# Antibody Fv mutations against an XRE family regulator

The target was an XRE family transcriptional regulator from Desulfovibrionaceae.

Target sequence: MDDILLKLGKRIREFRKENGLSQSQLAEKAGLNDKYLGEVERGSNNISIKNLGQIAAALEVETFELLDGSHEYEVDRKELVQKLHKIIESASDEELCAIYGFASDIVN

Starting Fv, with heavy chain (HC) and light chain (LC) each numbered sequentially: VH: QVQLVESGGGLIQPGGSLRLSCAVSGFTVGDNMMTWVRQAPGKGLEWVSVIFTTGRTFYADSVVGRFTISRDNSKNTLYLQMNSLRAEDTAVYYCASGDKDAEVPNNFHYWGQGTLVTVSS VL: DIQMTQSPSTLSASVGDRVTITCRASQSIENRLAWYQQKPGKAPKLLIYDASTLQSGVPSRFSGSGSGTEFTLTISSLQPDDFATYYCQQFYGLPPYTFGQGTKVDIK

Here is the predicted structure of the unmutated complex.
């Protein structure tokens, strides 16, 4: 079983409950089938990027929040900066350009 | 088997700070939404704050900016940090939670016994 | 914010009476309504959730009805143990999860 699909499904369920939406209500709001959403939440469906975007929109969150499972970790600033340095050091020139563009938009 | 036990209440002067604790047994504090509800003497129940399993927090308008809800999974404890306390914050403070298996939040089945906070000069 | 208004604020009743308490929401909350009983010096006790579902261990003389904006808690035959204050609470959407102001049931 793909661990990422289980984590994604759990995260979707958590945000759905937070919003006070049943599976049927989220499925309707996202323009998806009830059974499909149930399978996604249980981690038994390999969700497409398009459908993930529709779910994120219905939950009023960004797609990356559905992929981010770090809510249980205590990550201090020093550790986070260190991890970012490693990513930057290993990135290709093309990847660095993309990373910079994204980071500039966030930090502004 | 579920038990919620509040502590940390007491008498404090206006403008002071106090941290309430809620010791949780019977489930892991991070696996359920956790809530603070207060009741001023002789008054009704007032919802104060919640922390969801996502880690997101929400606050009543009367306390936003002054109170902070948090949790510590290693101690299985919920906290309420109360700053800039006012006389109107005088109340019994309860921690509460609902059924983690509910499809949506729909009740507070589990309650502590409450801890009294008195804000008076 | 969703306002919850209970009526009456107080009532006097005798053992054996049928007691009815009403809770009105300022907007539709579907069936997202719970009822609690509270005795002096004690924490609230859940009676009913989802407007009409009786919590395990609660006597069958308690019942709930309603949806949308109007909800009713009924005690079919009041018992000595039922003299208490009753609160409704809504769980619609995102917080706040507001309570009604309460209804005190006193002995006549």
């Amino acid at each position: 079983m793909d661990d990422i699909l289980l984590k994604l499904g759990k995260r979707i369920r958590e945000f759905r409950k937070e919003n006070g939406l049943s599976q049927s209500q989220l499925a309707e709001k996202a323009g998806l089938n009830d059974k499909y959403l149930g399978e996604v939440e249980r981690g038994s469906n390999n969700i497409s990027i398009k459908n993930l975007g529709q779910i994120a929109a219905a939950l009023e969150v960004e797609t990356f929040e559905l992929l981010d499972g770090s809510h249980e970790y205590e990550v201090d600033r020093k550790e986070l900066v260190q991890k970012l340095h490693k990513i930057i050091e290993s990135a290709s020139d093309e990847e660095l350009c993309a990373i910079y563009g994204f980071a500039s938009d966030i930090v502004n | 088997q579920v038990q919620l036990v509040e502590s940390g209440g007491g008498l404090i002067q206006p403008g002071g700070s106090l941290r309430l604790s809620c010791a949780v047994s019977g489930f892991t504090v991070g696996d359920n939404m956790m809530t603070w509800v207060r009741q001023a003497p002789g008054k009704g129940l007032e919802w104060v704050s919640v922390i969801f399993t996502t880690g997101r927090t929400f606050y009543a308008d009367s306390v936003v900016g002054r109170f902070t809800i948090s949790r510590d999974n290693s101690k299985n404890t919920l906290y309420l940090q109360m700053n800039s306390l006012r006389a109107e914050d005088t109340a019994v403070y309860y921690c509460a939670s609902g059924d983690k298996d509910a499809e949506v939040p729909n009740n507070f089945h589990y309650w502590g016994q409450g801890t009294l906070v008195t804000v008076s000069s | 914010d969703i306002q919850m208004t209970q009526s009456p604020s107080t009532l006097s009743a005798s053992v054996g009476d049928r007691v009815t308490i009403t809770c009105r929401a300022s907007q539709s909350i579907e069936n997202r309504l719970a009822w609690y009983q509270q005795k002096p010096g004690k924490a609230p006790k859940l009676l009913i959730y989802d407007a009409s579902t009786l919590q395990s261990g609660v006597p069958s003389r308690f019942s709930g009805s309603g949806s949308g904006t109007e909800f009713t808690l009924t005690i079919s035959s009041l018992q000595p143990d039922d003299f208490a204050t009753y609160y409704c609470q809504q769980f619609y959407g995102l917080p706040p999860y507001t309570f009604g102001q309460g209804t005190k049931v006193d002995i006549k």

Every structure and outcome here was computed, and none was measured.

## CDR-H2 and the CDR3 loops

The first candidate combined HC F58L, K100R and P105S with LC L94F, and scoring suggested poorer predicted binding. HC Leu58 lost the packing of Phe58 against target Glu18, and HC Ser105 only grazed target Lys17, where proline had rested. HC Arg100 kept the backbone hydrogen bond to target Lys17, while LC Phe94 reached target Asn19 as well as Glu18. The lost packing may have outweighed that gain.

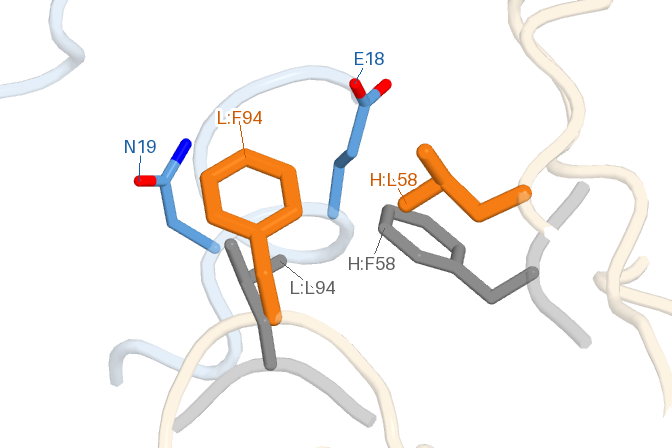
LC L94F and HC F58L beside target Glu18 and Asn19, with old side chains gray, new ones orange and target residues blue. Dashes in these pictures mark polar contacts in a single prediction; the text counts only contacts that most of the models share.

The main finding for HC T54S and R56T with LC R32H and L94I was a much weaker predicted interaction. HC Thr54 and Arg56 had held target Glu18 through a hydrogen bond and a salt bridge, and LC Arg32 had bonded to the backbone of target Gly20. No reliable pose emerged, so the damage could not be traced to one mutation.

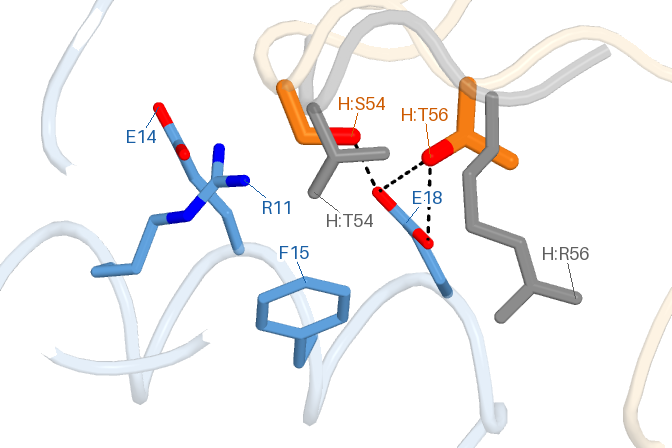
HC T54S and R56T with target Arg11, Glu14, Phe15 and Glu18.

With LC G93S, predicted affinity rose. Serine, like glycine, only skimmed target Glu18, Asn19 and Gly20, so its contacts did not explain the gain. The mutation entered the working design.

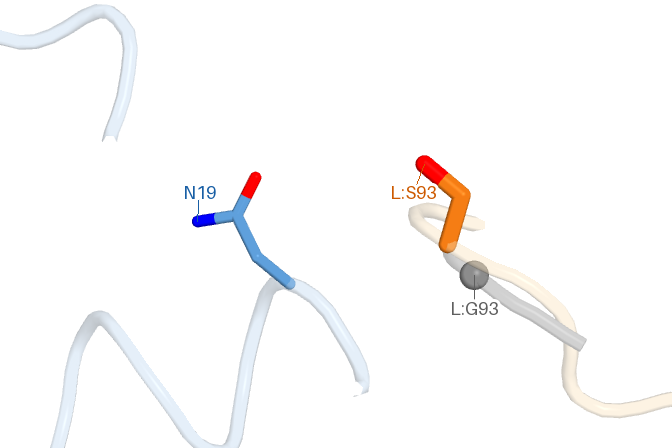
LC G93S near target Asn19.

Applied to the working design, HC P105S with LC Y97W strongly disfavored modelled binding. HC Ser105 gave up the packing on target Lys17, and LC Trp97 lost tyrosine's faint contact with target Glu18. The hydrogen bond from HC Thr53 to target Glu14 and the packing of LC Leu94 on target Asn19 also disappeared, suggesting a disturbance beyond the mutated sites.

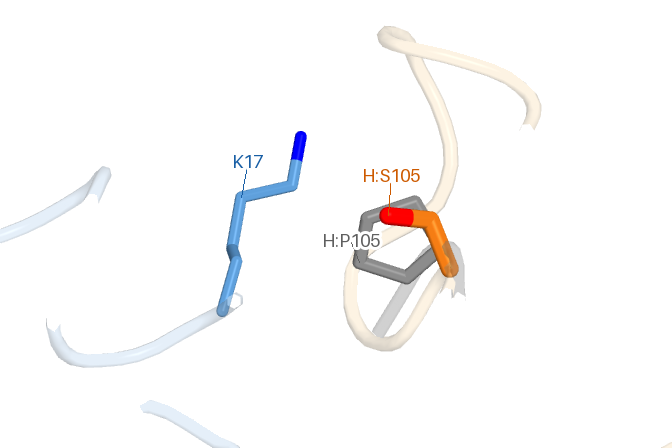
HC P105S beside target Lys17.

## The heavy-chain loops and CDR-L3

Scoring HC G30S suggested essentially unchanged predicted binding. Both residues merely brushed target Glu72 from CDR-H1, and the working design kept glycine.

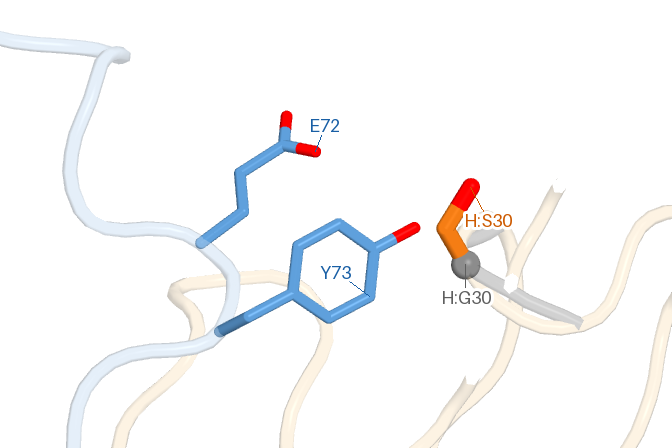
HC G30S near target Glu72 and Tyr73, with the old binder laid onto the new pose.

The point to note about HC K100N was that it weakened the computed interaction. The backbone hydrogen bond to target Lys17 survived, as main-chain contacts often do when a side chain changes. The contacts left the decline unexplained.

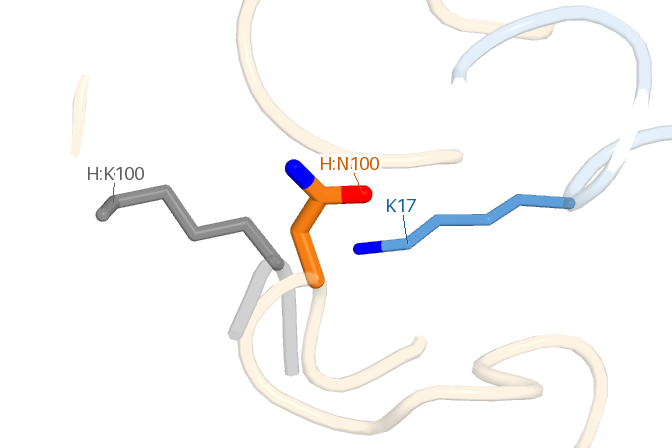
HC K100N beside target Lys17.

With HC R56W and K100A, predicted affinity fell sharply, and the binder could not be placed with confidence. HC Arg56 had lain against target Phe15 and Glu18 and paired with the latter's carboxylate. Tryptophan cannot supply that charge, a plausible cost, although the simultaneous loss of HC Lys100 may also have mattered.

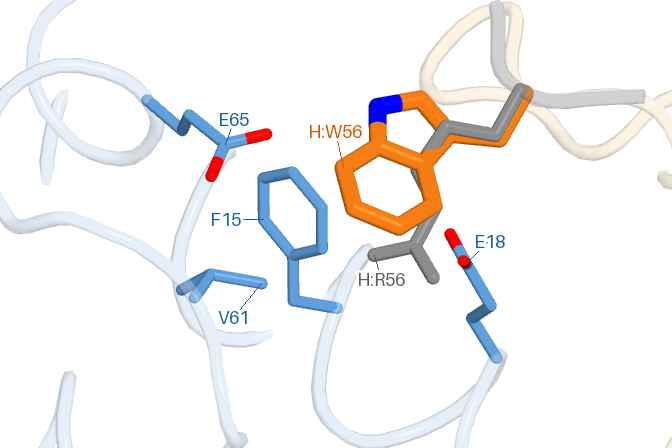
HC R56W laid onto the earlier design's pose, with target Phe15, Glu18, Val61 and Glu65.

Introduced together, HC K100N and LC L94R favored predicted binding, and both were carried forward. LC Leu94 had simply packed against target Glu18 and Asn19. Arginine kept the Asn19 packing, hydrogen-bonded to target Asn19 and the Leu59 backbone, and formed a salt bridge with target Glu60. HC Asn100 retained its backbone bond to target Lys17, while HC Ala102 lost its own. Because K100N alone had been unfavorable, the gain pointed to the arginine, whose long, charged side chain apparently suited this polar patch.

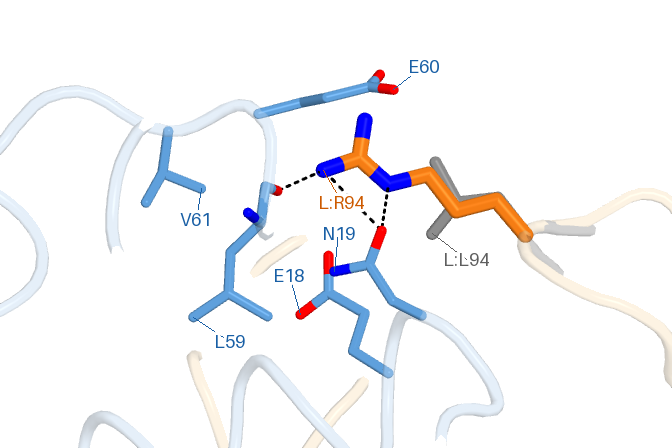
LC L94R with target Glu18, Asn19, Leu59, Glu60 and Val61.

## Around the target helix bearing Glu14 to Asn19

Scoring HC T53K, E103Q, P105W and N106E indicated far poorer predicted binding, in a shifted pose. HC Lys53 gained a salt bridge to target Glu14 but sat near the like charge of target Lys17. HC Gln103 lost glutamate's contacts with target Arg16, Ser22 and Gln23. Target Lys17 also lost its packing with HC Pro105 and the bond from HC Asn106 to its backbone. One new ion pair apparently could not replace so much of the CDR-H3 grip.

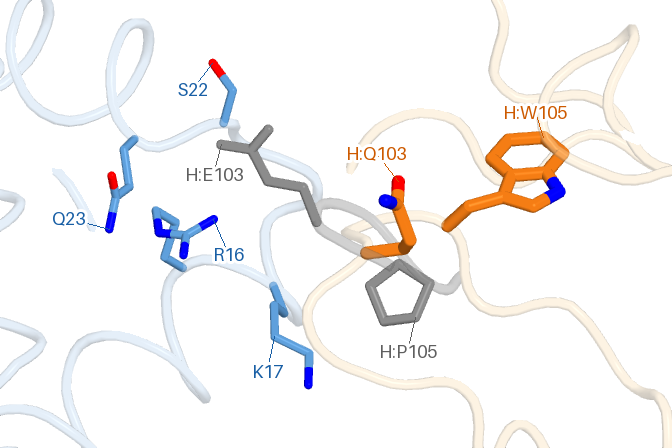
HC E103Q and P105W with target Arg16, Lys17, Ser22 and Gln23.

The result for HC T54Q with LC R32N was a greatly weakened modelled interaction, without a dependable pose. HC Thr54 had fitted against target Glu14 and Phe15 while bonding to Glu18, and LC Arg32 had bonded to target Gln25 and the Gly20 backbone. Glutamine may have been too long for the first role, or asparagine too short for the second.

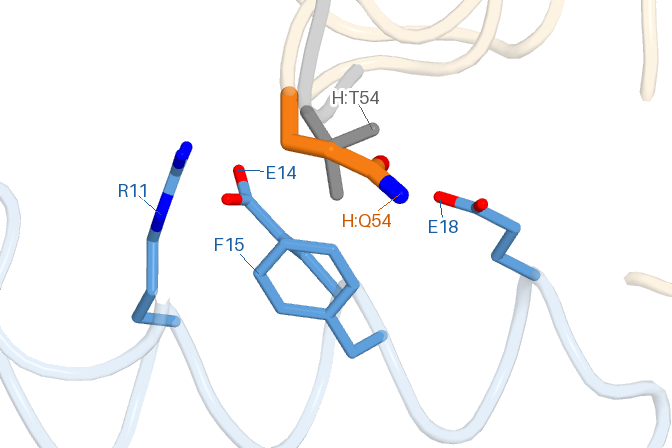
HC T54Q laid onto the earlier design's pose, with target Arg11, Glu14, Phe15 and Glu18.

With LC R94S alone, expected affinity dropped steeply. Serine only grazed target Glu18 and Asn19, apparently too short to reproduce arginine's hydrogen bonds and lacking the charge to pair with target Glu60. HC Asn106 also lost its bond to target Lys17. New contacts from HC Phe58, HC Ala102 and LC Ser93 did not compensate.

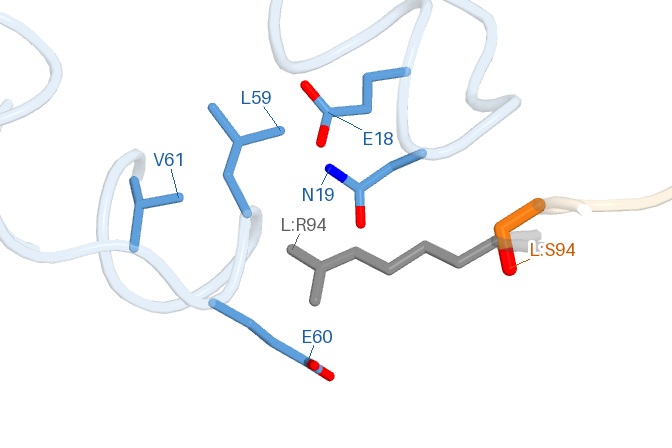
LC R94S with target Glu18, Asn19, Leu59, Glu60 and Val61.

Applied to the working design, HC T53P, G55V and F58R with LC S93G favored computed binding, and all four were kept. HC Pro53 still packed against target Glu14 but lacked threonine's hydrogen bond. HC Val55 and Arg58 made no lasting target contact, and restoring LC Gly93 left that position's glancing contacts unchanged. Elsewhere, HC Asp31 gained a salt bridge to target Lys10. A change in CDR-H2 shape could have helped, but no mutation could be credited individually.

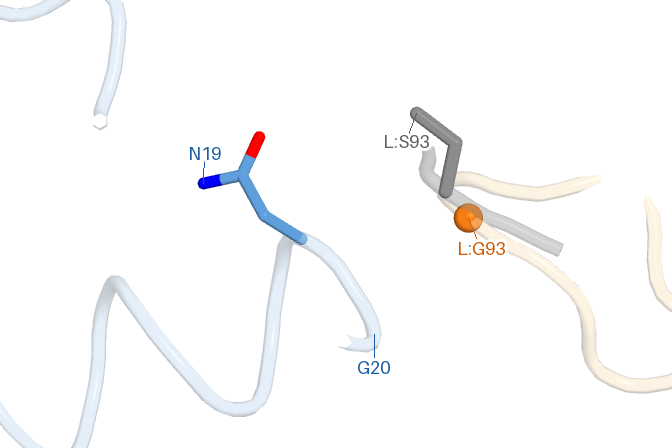
LC S93G near target Asn19 and Gly20.

Scoring HC F52L, T54Y and R56S with LC P95R suggested much poorer predicted binding. HC Tyr54 and Ser56 no longer bonded to target Glu18, and the bulky tyrosine lay against target Lys10 and Glu14 in a shifted pose. HC Leu52 touched target Glu14 and Glu18, while LC Arg95 found no stable partner. Although HC Arg58 picked up a salt bridge to target Glu18, CDR-H3 lost contacts with target Arg16, Lys17 and Ser22.

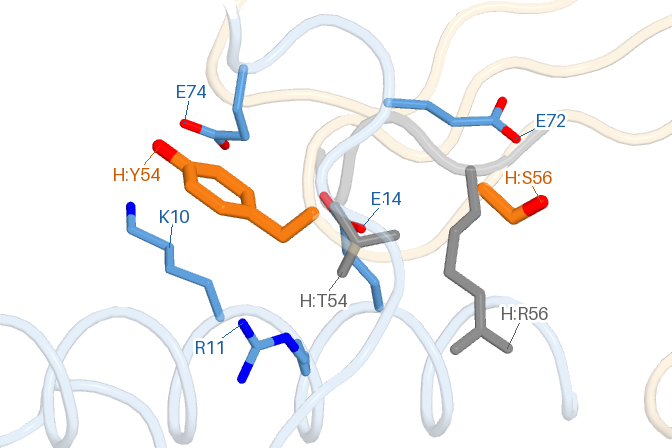
HC T54Y and R56S near target Lys10, Arg11 and Glu14, with the old binder laid onto the new pose.

The thing to know about HC T54S was that it weakened the predicted interaction. Serine preserved the hydrogen bond to target Glu18 and the contact with Phe15, but stopped packing against target Glu14. Threonine's extra methyl group therefore seemed useful, and a new salt bridge from HC Arg56 to target Glu65 did not offset its removal.

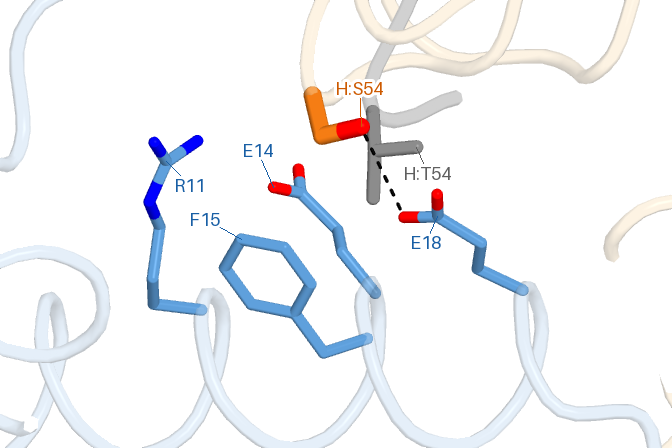
HC T54S with target Arg11, Glu14, Phe15 and Glu18.

## CDR-H3 and CDR-L3

With HC A102Y, modelled affinity stayed about where it was. Tyrosine made a backbone hydrogen bond to target Lys17, which alanine had only brushed, and HC Arg56 paired with target Glu65. The bridge from HC Asp31 to target Lys10 was lost, perhaps cancelling those gains. Alanine was retained.

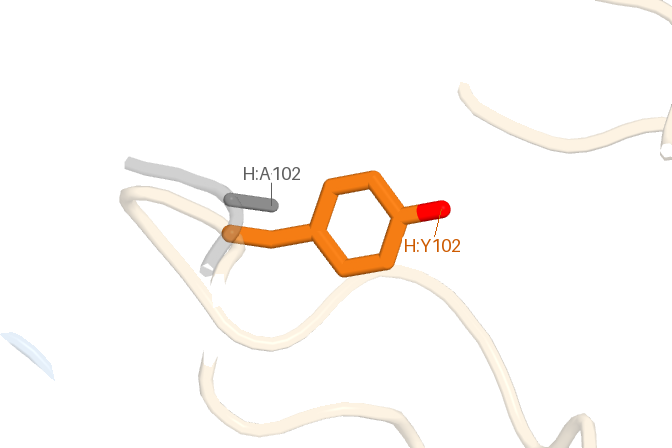
HC A102Y, with no target residue close enough to be drawn.

Added to the working design, HC A102Y with LC F91L disfavored predicted binding. The backbone bond to target Lys17 again appeared, and the bridge to target Lys10 again vanished. Since A102Y alone had been neutral, F91L was the likely cause. Neither residue at LC position 91 steadily touched the target, so phenylalanine may have helped indirectly by supporting the loops.

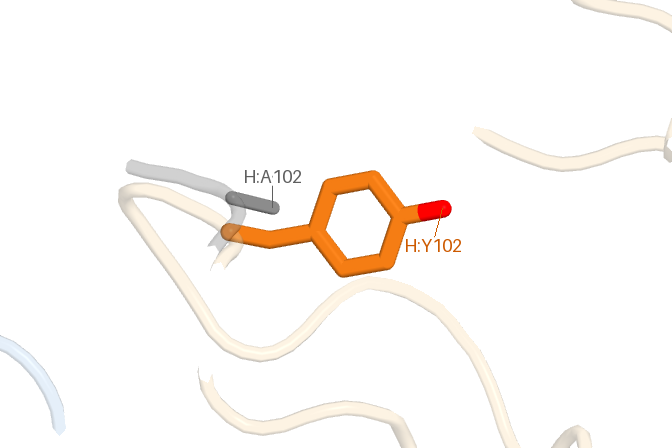
HC A102Y in the double mutant, with no target residue near enough to show.

## The assembled interface

The best design carried HC T53P, G55V, F58R and K100N with LC L94R. It was predicted to bind far better than the starting Fv, through a confidently modelled interface.

Final sequence: VH: QVQLVESGGGLIQPGGSLRLSCAVSGFTVGDNMMTWVRQAPGKGLEWVSVIFPTVRTRYADSVVGRFTISRDNSKNTLYLQMNSLRAEDTAVYYCASGDNDAEVPNNFHYWGQGTLVTVSS VL: DIQMTQSPSTLSASVGDRVTITCRASQSIENRLAWYQQKPGKAPKLLIYDASTLQSGVPSRFSGSGSGTEFTLTISSLQPDDFATYYCQQFYGRPPYTFGQGTKVDIK

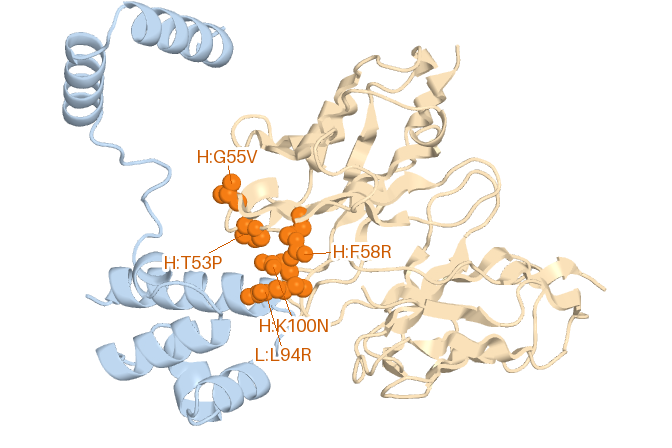
The whole final complex, with the target pale blue, the binder pale orange and side chains that differ from the start as orange spheres.

The predictions favored a binder that surrounded target Glu18 with an aromatic ring at HC Phe52, a small, branched hydroxyl side chain at HC Thr54 and a positive charge at HC Arg56. They also favored arginine at LC position 94, reaching target Asn19, Leu59 and Glu60. Single mutations supported HC Thr54 and LC Arg94 directly, whereas the case for the other two rested on contacts and combined mutations.

Along target Arg16 to Gln25, the preferred models used compact packing from HC Val104 and Pro105, with hydrogen bonds from HC Asn100, Glu103 and Asn106 and LC Glu30 and Arg32. Predicted binding suffered in every candidate that shrank or enlarged HC Thr54, replaced HC Pro105, or removed arginine from HC position 56 or LC positions 32 or 94, making these the changes to avoid.